Researcher: The target is a cupin type-2 domain-containing protein from Prochlorococcus marinus: MRKFRNLLLSAITISSVLLPLEIAKAQEKIEVIPLIKSTKGLGGKKIFYPRWKQAELRFFKVIIPVGAKTPIHIHPAPMVVYLAQGELKHTRGDVINYFSSKQSLIESNNGDEHFVENIGSKPAVLYVVAASAVGLPTTINK

The starting design is an 87-residue minibinder: GEPESWVLHVKIAKSADIEATAAKVTEILEKYGLTVTKRYSWTGDDFKLIIFKIEVPPGLEDDAELAEEEIAVYLKANAGGEPQLHP

A model of the two together, with the target as the first chain:
């Protein structure tokens, strides 16, 4: 009932904890950092994938000059937008949302009329993915 | 409760008439107690698109699905088309 049990417990605990921790610290790992994930667009309406004949993913860049704004429009397919540079004012009816560099948003395909304006001092640079179908327009202007 | 806003996407053949098709689709929707609040159209290279914003009163959700089924039958027979309804 003496000194042997205490010594053995201390040695095992220290050695076991340090070895796995050092191995974990020595390994760089792949990071998956979510930027946006939702079933809904900015207006809170659910999105849906068009089920026409052939799916078509679109990935494109939009450059909005300083002080420029889009027409009022809708999208027939849902879209993910990443704002790589600039400051945007998004207007949907009476609702205004502001976006800064490195933010993302989802545009729904439920007929939400909206437009965007570059309110910053640099060209706004947007990267857009549309989950569309062959032959659909990207936008329908009002 | 309050009516919900749903969306109806209608694809039709290039040869089909947008105004005539939209009028018939609206007629079917109204027969089921639904109201069209806005309509958009677009003419593409391969087909035409009509998008309807509709009001669906509480308790008429199943009626909206039946309206879509009747619209599908009409579009297939008369406009070379198909609908997609979504809440």

Where do they meet?

Modeller: The binder's four strands and nearby loops lie against target loops. These offer nonpolar surface at Phe48, Trp52, Ile74, Pro76, Leu136, Pro137 and Ile140, along with exposed backbone groups and the acidic Glu113. All structures and effects here are inferred from computed predictions, not measured. Each trial is compared with the working design, the best so far.

Researcher: The first trial changes binder Ser41 to Leu and Ile51 to Gln. What happens?

Modeller: Ser41, on strand 2, grazes target Ile140, while Ile51, on strand 3, rests on target Ile74 and Pro76. The predicted effect is strongly negative, so both replacements are dropped. No reliable pose emerges. A polar amide may suit that nonpolar patch poorly, though Leu41 could also be responsible.

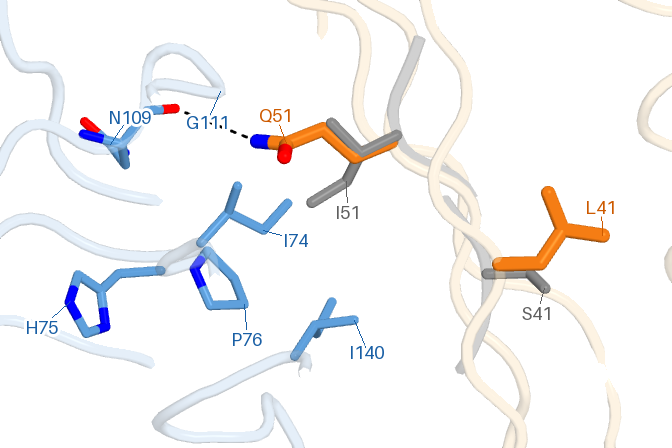
Ile51 to Gln and Ser41 to Leu near target Ile74, Pro76 and Ile140, with old side chains gray, new ones orange and target residues blue. Only one of the repeated predictions is pictured each time, with dashes for its possible hydrogen bonds; the text goes by what most predictions agree on, which may be fewer bonds.

Researcher: What about Ser5 to Leu with Leu49 to Ala?

Modeller: Ser5, on strand 1, makes a backbone hydrogen bond to target Lys45, and Leu49, on strand 3, contacts target Pro76 and Leu136. Predicted binding is greatly reduced, and the starting design stays. The binder cannot be placed with confidence, perhaps because alanine is too short to cover that surface.

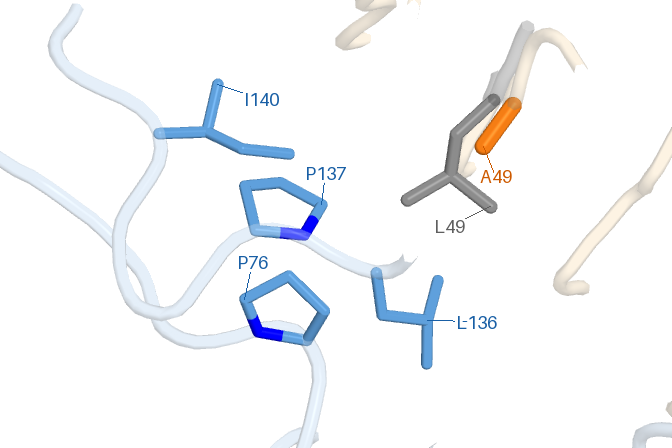
Leu49 to Ala beside target Pro76 and Leu136.

Researcher: And Trp42 to Phe with His86 to Asn?

Modeller: Trp42, on strand 2, lies against target Gly135, Pro137 and Ile140, and His86, on strand 4, against target Phe48. The pair is expected to help and enters the working design. Phe42 retains target Pro137 and Ile140. Asn86 retains target Phe48 and adds hydrogen bonds to target Asn110 and the Lys46 backbone. Either the smaller ring or the new bonds could contribute.

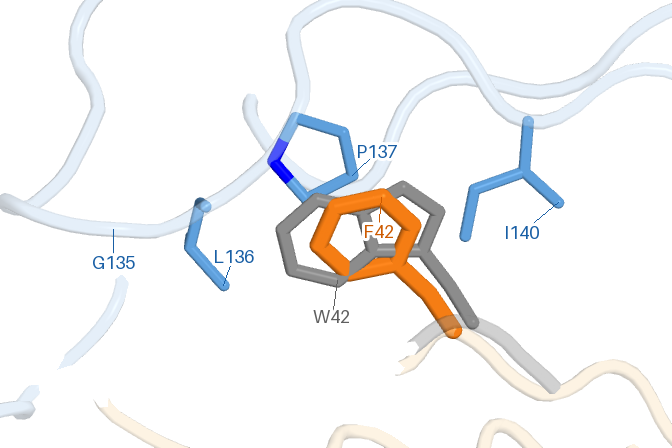
Trp42 to Phe beside target Pro137 and Ile140.

Researcher: How do Lys11 to Pro and Phe47 to Met fare?

Modeller: Lys11, on strand 1, touches target Trp52, and loop residue Phe47 touches target Gly135 and Leu136. Predicted binding is greatly improved, and both are carried forward. Pro11 still meets target Trp52, while Met47 reaches it without giving up the old contacts. A rigid proline and a flexible methionine may together fit the indole ring better.

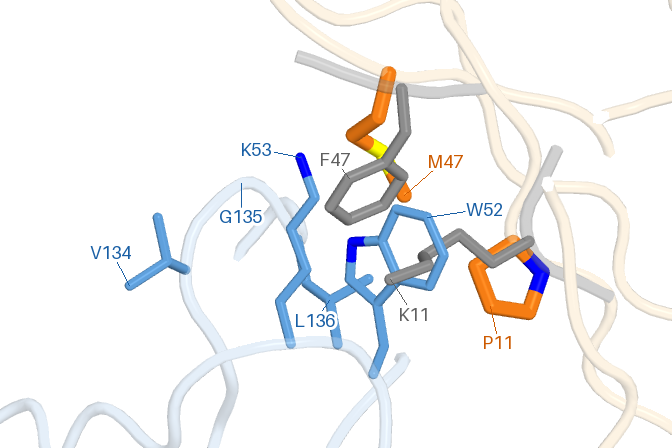
Phe47 to Met and Lys11 to Pro near target Trp52, Gly135 and Leu136.

Researcher: What follows from Val10 to Ala with Phe42 to Trp?

Modeller: Val10, on strand 1, has no persistent target contact, and Phe42 meets target Pro137 and Ile140. Predicted binding is essentially unchanged, so neither is kept. Trp42 touches the same pair, suggesting that either aromatic ring serves.

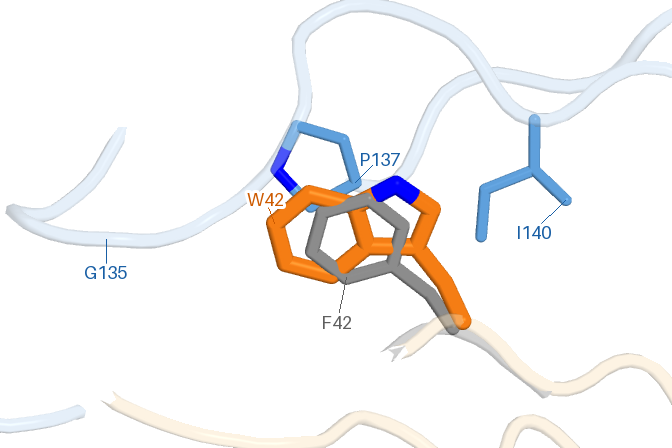
Phe42 to Trp beside target Pro137 and Ile140.

Researcher: And Ser5 to Leu with Leu49 to Ile?

Modeller: Ser5 bonds through its backbone to target Lys45, and Leu49 spans target Pro76 and Leu136. The predicted effect is about neutral, and the working design stands. Leu5 only brushes target Lys45, Ile49 keeps target Leu136, and binder Ile51 picks up target Ile74. This hints that alanine caused the earlier loss when paired with Leu5, although the design has since changed.

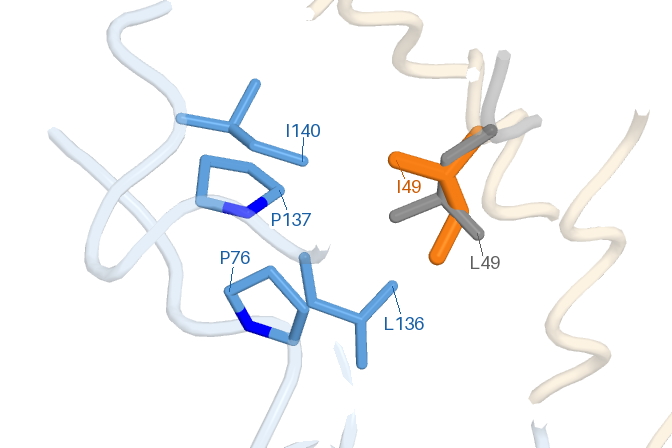
Leu49 to Ile near target Pro76 and Leu136.

Researcher: What about Gly80 to Ile and Gln84 to Ile?

Modeller: Loop residue Gly80 skims target Trp52. Gln84, on strand 4, contacts target Phe48, Pro50 and Arg51 and hydrogen-bonds to the backbone of target Tyr49 and Arg51. This is a much poorer predicted binder and is discarded. Ile80 meets target Lys53, and Ile84 meets target Phe48 and Trp52. Isoleucine cannot replace the amide's hydrogen bonds, a likely cost, and losing glycine may also strain the loop.

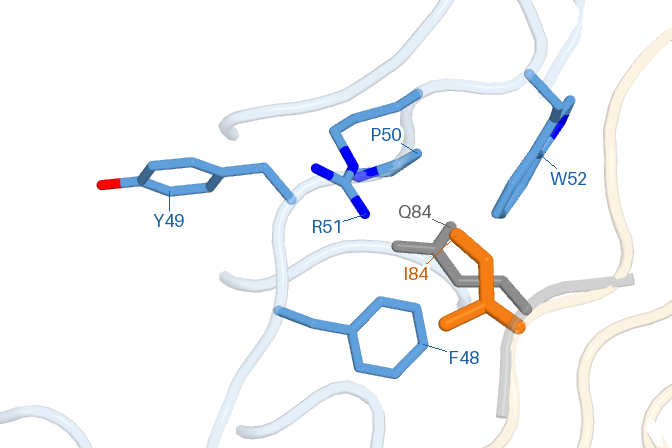
Gln84 to Ile beside target Phe48, Tyr49, Arg51 and Trp52.

Researcher: What do Tyr40 to Ile and Pro87 to Gln do?

Modeller: Tyr40, on strand 2, leans on target Ile74 and hydrogen-bonds to target Glu113. Terminal Pro87 hardly reaches target Lys46 and Asn110. The pair is expected to hurt and is left out. Ile40 keeps only target Ile74, and Gln87 stays peripheral, so losing tyrosine's reach and hydroxyl is a plausible cause.

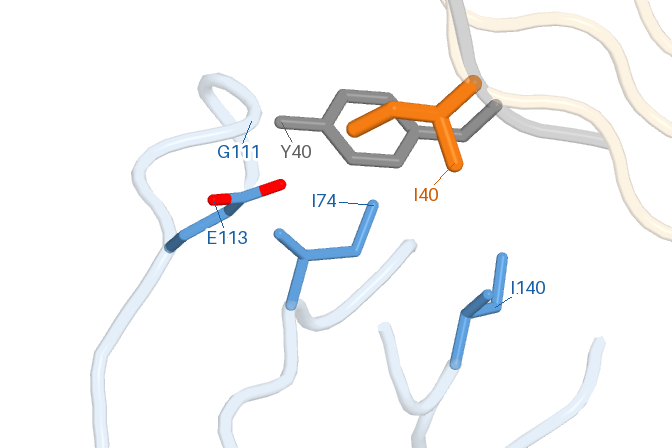
Tyr40 to Ile near target Ile74 and Glu113.

Researcher: And Tyr40 to Lys with Leu49 to Gly?

Modeller: Tyr40 engages target Ile74 and Glu113, and Leu49 covers target Pro76 and Leu136. Predicted binding is sharply reduced, and neither is adopted. Lys40 forms a salt bridge with target Glu113, but Gly49 loses both of leucine's partners. As with alanine, missing bulk may matter, and glycine can also destabilize a strand.

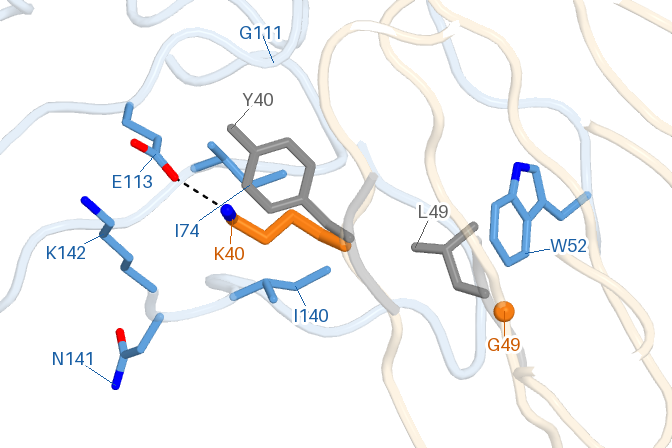
Tyr40 to Lys and Leu49 to Gly with target Trp52, Ile74 and Glu113.

Researcher: How about binder Lys53 to Thr with Pro87 to Trp?

Modeller: Lys53, on strand 3, touches target Gly111 and hydrogen-bonds to the target's Asn110 backbone, while Pro87 makes only glancing contact. The predicted effect is negative, so both are dropped. Thr53 has no lasting contact, and Trp87 merely grazes target Lys46. Threonine is probably too short to reach the target loop.

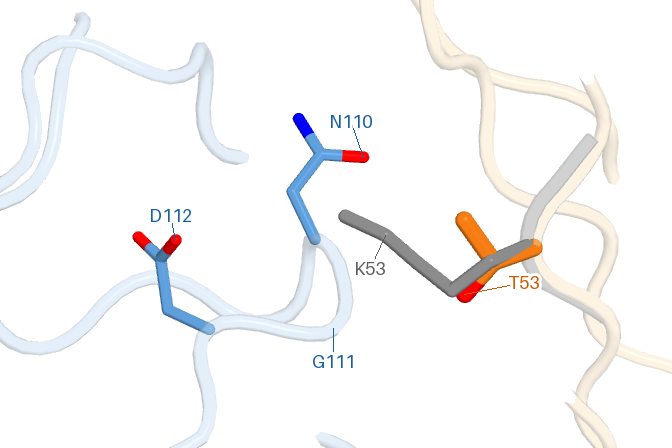
Binder Lys53 to Thr near target Asn110 and Gly111.

Researcher: What happens with Phe42 to Trp and Met47 to Phe?

Modeller: Phe42 sits on target Pro137 and Ile140, and Met47 on target Trp52, Gly135 and Leu136. The variant is a poorer predicted binder and is set aside. Phe47 trades target Trp52 for target Lys53, and binder Leu49 loses its packing. Since Trp42 was tolerated earlier, the loss likely comes from position 47.

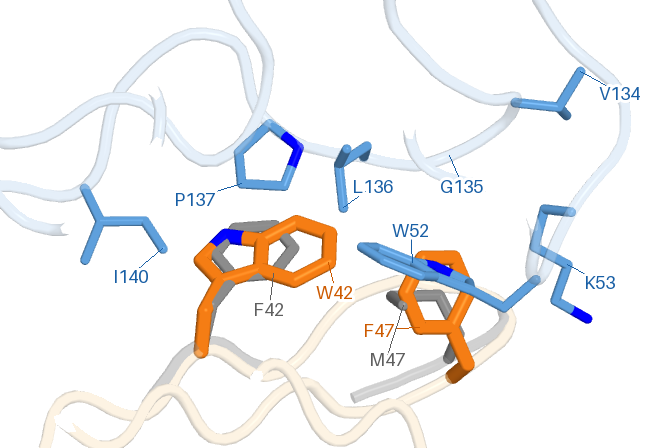
Met47 to Phe and Phe42 to Trp near target Trp52, Leu136 and Pro137.

Researcher: And binder Lys53 to Arg with Asn86 to Ser?

Modeller: Both original residues hydrogen-bond to target Asn110, and Asn86 also engages target Lys46 and Phe48. Predicted binding is reduced, so the working design stays. Arg53 retains only target Gly111, and Ser86 only target Phe48. Lost hydrogen bonds may explain this, but the trial cannot separate the two positions.

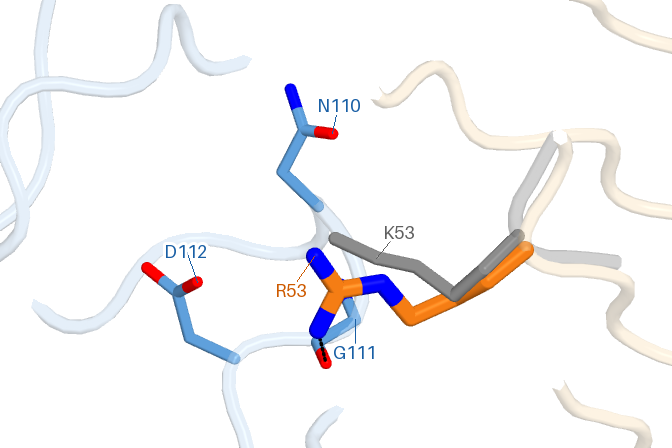
Binder Lys53 to Arg beside target Asn110, Gly111 and Asp112.

Researcher: What about His9 to Phe and Ile18 to Glu?

Modeller: His9, on strand 1, contacts target Phe48, Pro76 and Asn109, bonding to the Asn109 backbone. Ile18, in helix 1, has no regular target partner. The predicted effect is strongly negative, and both are rejected. Phe9 loses the bond and exchanges target Phe48 for Trp52, which binder Met47 no longer touches. The larger ring may disturb its neighbours, or Glu18 may unsettle the fold.

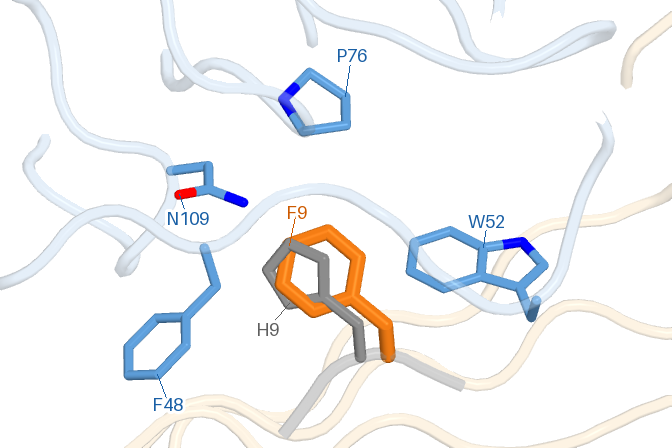
His9 to Phe among target Phe48, Trp52, Pro76 and Asn109.

Researcher: How do Pro11 to Leu and Ile51 to Pro fare?

Modeller: Pro11 rests on target Trp52, and Ile51 on target Pro76. These are expected to hurt considerably and are not kept. Leu11 touches target Trp52 and Lys53, Pro51 meets target Ile140 instead, and binder Val7 and His9 lose target Phe48. Proline lacks a backbone NH and may distort strand 3.

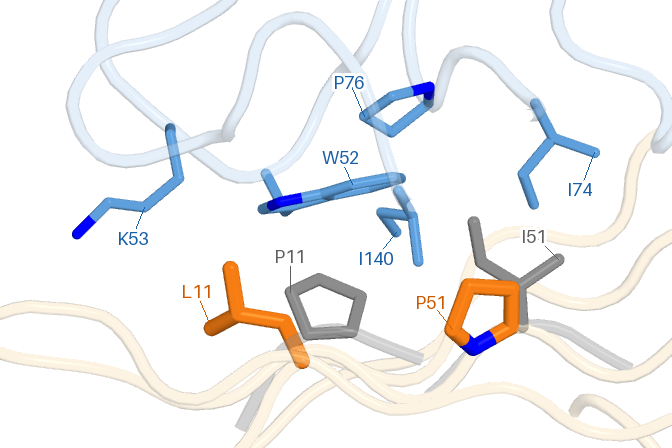
Ile51 to Pro and Pro11 to Leu near target Trp52, Pro76 and Ile140.

Researcher: And His9 to Ile with Asn86 to Ser?

Modeller: Both originals touch target Phe48, with His9 bonded to target Asn109 and Asn86 to target Lys46 and Asn110. Predicted binding is roughly unchanged, and the working design remains. Both new residues contact only target Phe48, so those bonds appear dispensable. That points toward Arg53 as the cause of the earlier loss with Ser86.

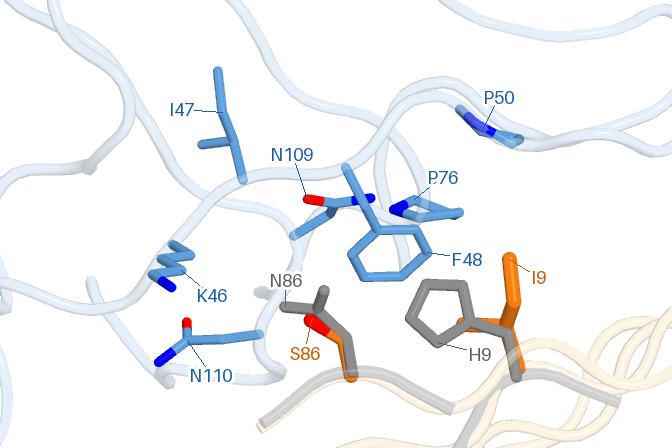
His9 to Ile and Asn86 to Ser around target Phe48, Asn109 and Asn110.

Researcher: What do Pro11 to Glu and Glu82 to Pro do?

Modeller: Pro11 and loop residue Glu82 both lie against target Trp52. The result is a far poorer predicted binder and is dropped. Pro82 keeps that contact, but Glu11 leaves it for a salt bridge with target Lys53, and binder Met47 loses it too. The charge pair may not compensate for poorer packing around the indole.

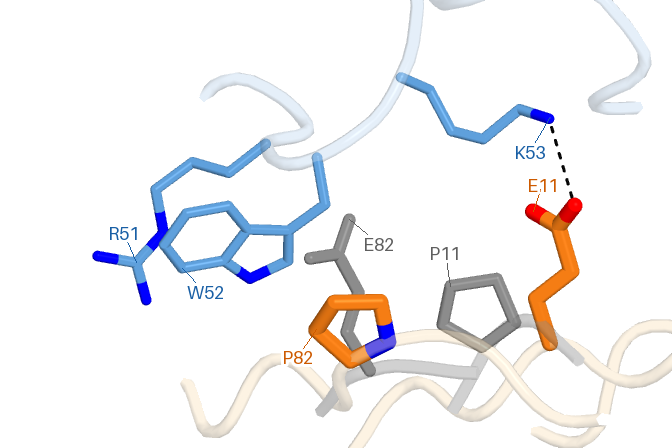
Glu82 to Pro and Pro11 to Glu beside target Trp52 and Lys53.

Researcher: What about binder Leu49 to Tyr and Ile51 to Arg?

Modeller: Both originals contact target Pro76, and Leu49 also meets target Leu136. Predicted binding is greatly reduced, so neither is retained. The pose moves: the new tyrosine keeps target Leu136, while the arginine touches target Phe48 and bonds to the backbone of target Pro76 and Asn109. These larger, more polar side chains probably cannot fit the original arrangement.

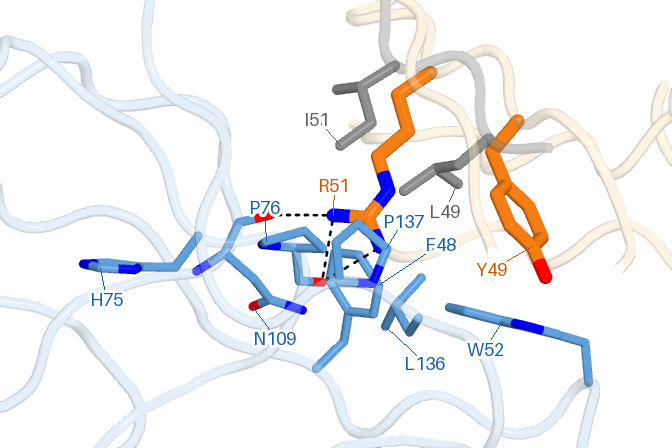
Binder Ile51 to Arg and Leu49 to Tyr near target Phe48, Pro76 and Leu136.

Researcher: And Lys38 to Val with Asn86 to Arg?

Modeller: Lys38, on strand 2, forms a salt bridge with target Glu113 but lies near target Lys142. Asn86 engages target Lys46, Phe48 and Asn110. The predicted effect is about neutral, and neither is carried forward. Val38 scarcely reaches target Glu113, and Arg86 keeps target Phe48 while approaching the like-charged target Arg51. Removing Lys38 sheds both an attraction and a repulsion, which may cancel.

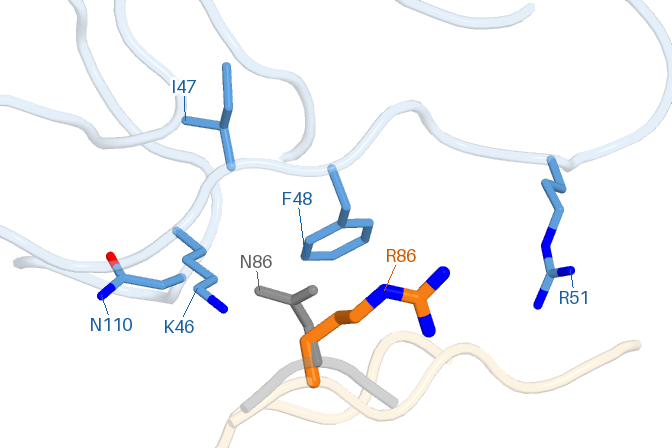
Asn86 to Arg near target Phe48 and Arg51.

Researcher: Which design is best overall?

Modeller: The one carrying Lys11 to Pro, Trp42 to Phe, Phe47 to Met and His86 to Asn. It is a far better predicted binder than the start, with a confidently modelled interface: GEPESWVLHVPIAKSADIEATAAKVTEILEKYGLTVTKRYSFTGDDMKLIIFKIEVPPGLEDDAELAEEEIAVYLKANAGGEPQLNP

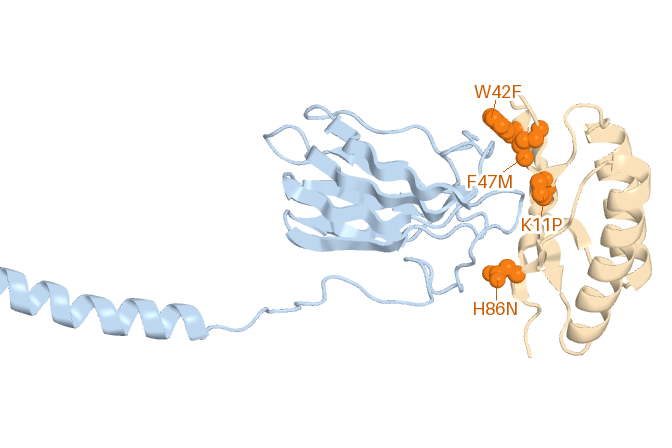
The final complex, with the target pale blue, the binder pale orange and side chains that differ from the start as orange spheres.

Researcher: What does this target want from a binder?

Modeller: The predictions favor binder Pro11 and Met47 together around target Trp52, leucine or isoleucine at binder position 49, Ile51 against target Pro76, and an aromatic ring at binder position 42. Around that nonpolar centre, they favor polar groups with suitable reach: binder Tyr40 to target Glu113, and binder Lys53 and Gln84 to the target backbone. Binder positions 5, 38 and 86 appear more permissive, and position 9 tolerates isoleucine.

Because the replacements come in pairs, these individual preferences are inferences. The predictions argue against tiny side chains at binder position 49, polar residues or proline at position 51, and giving up nonpolar packing to gain a salt bridge.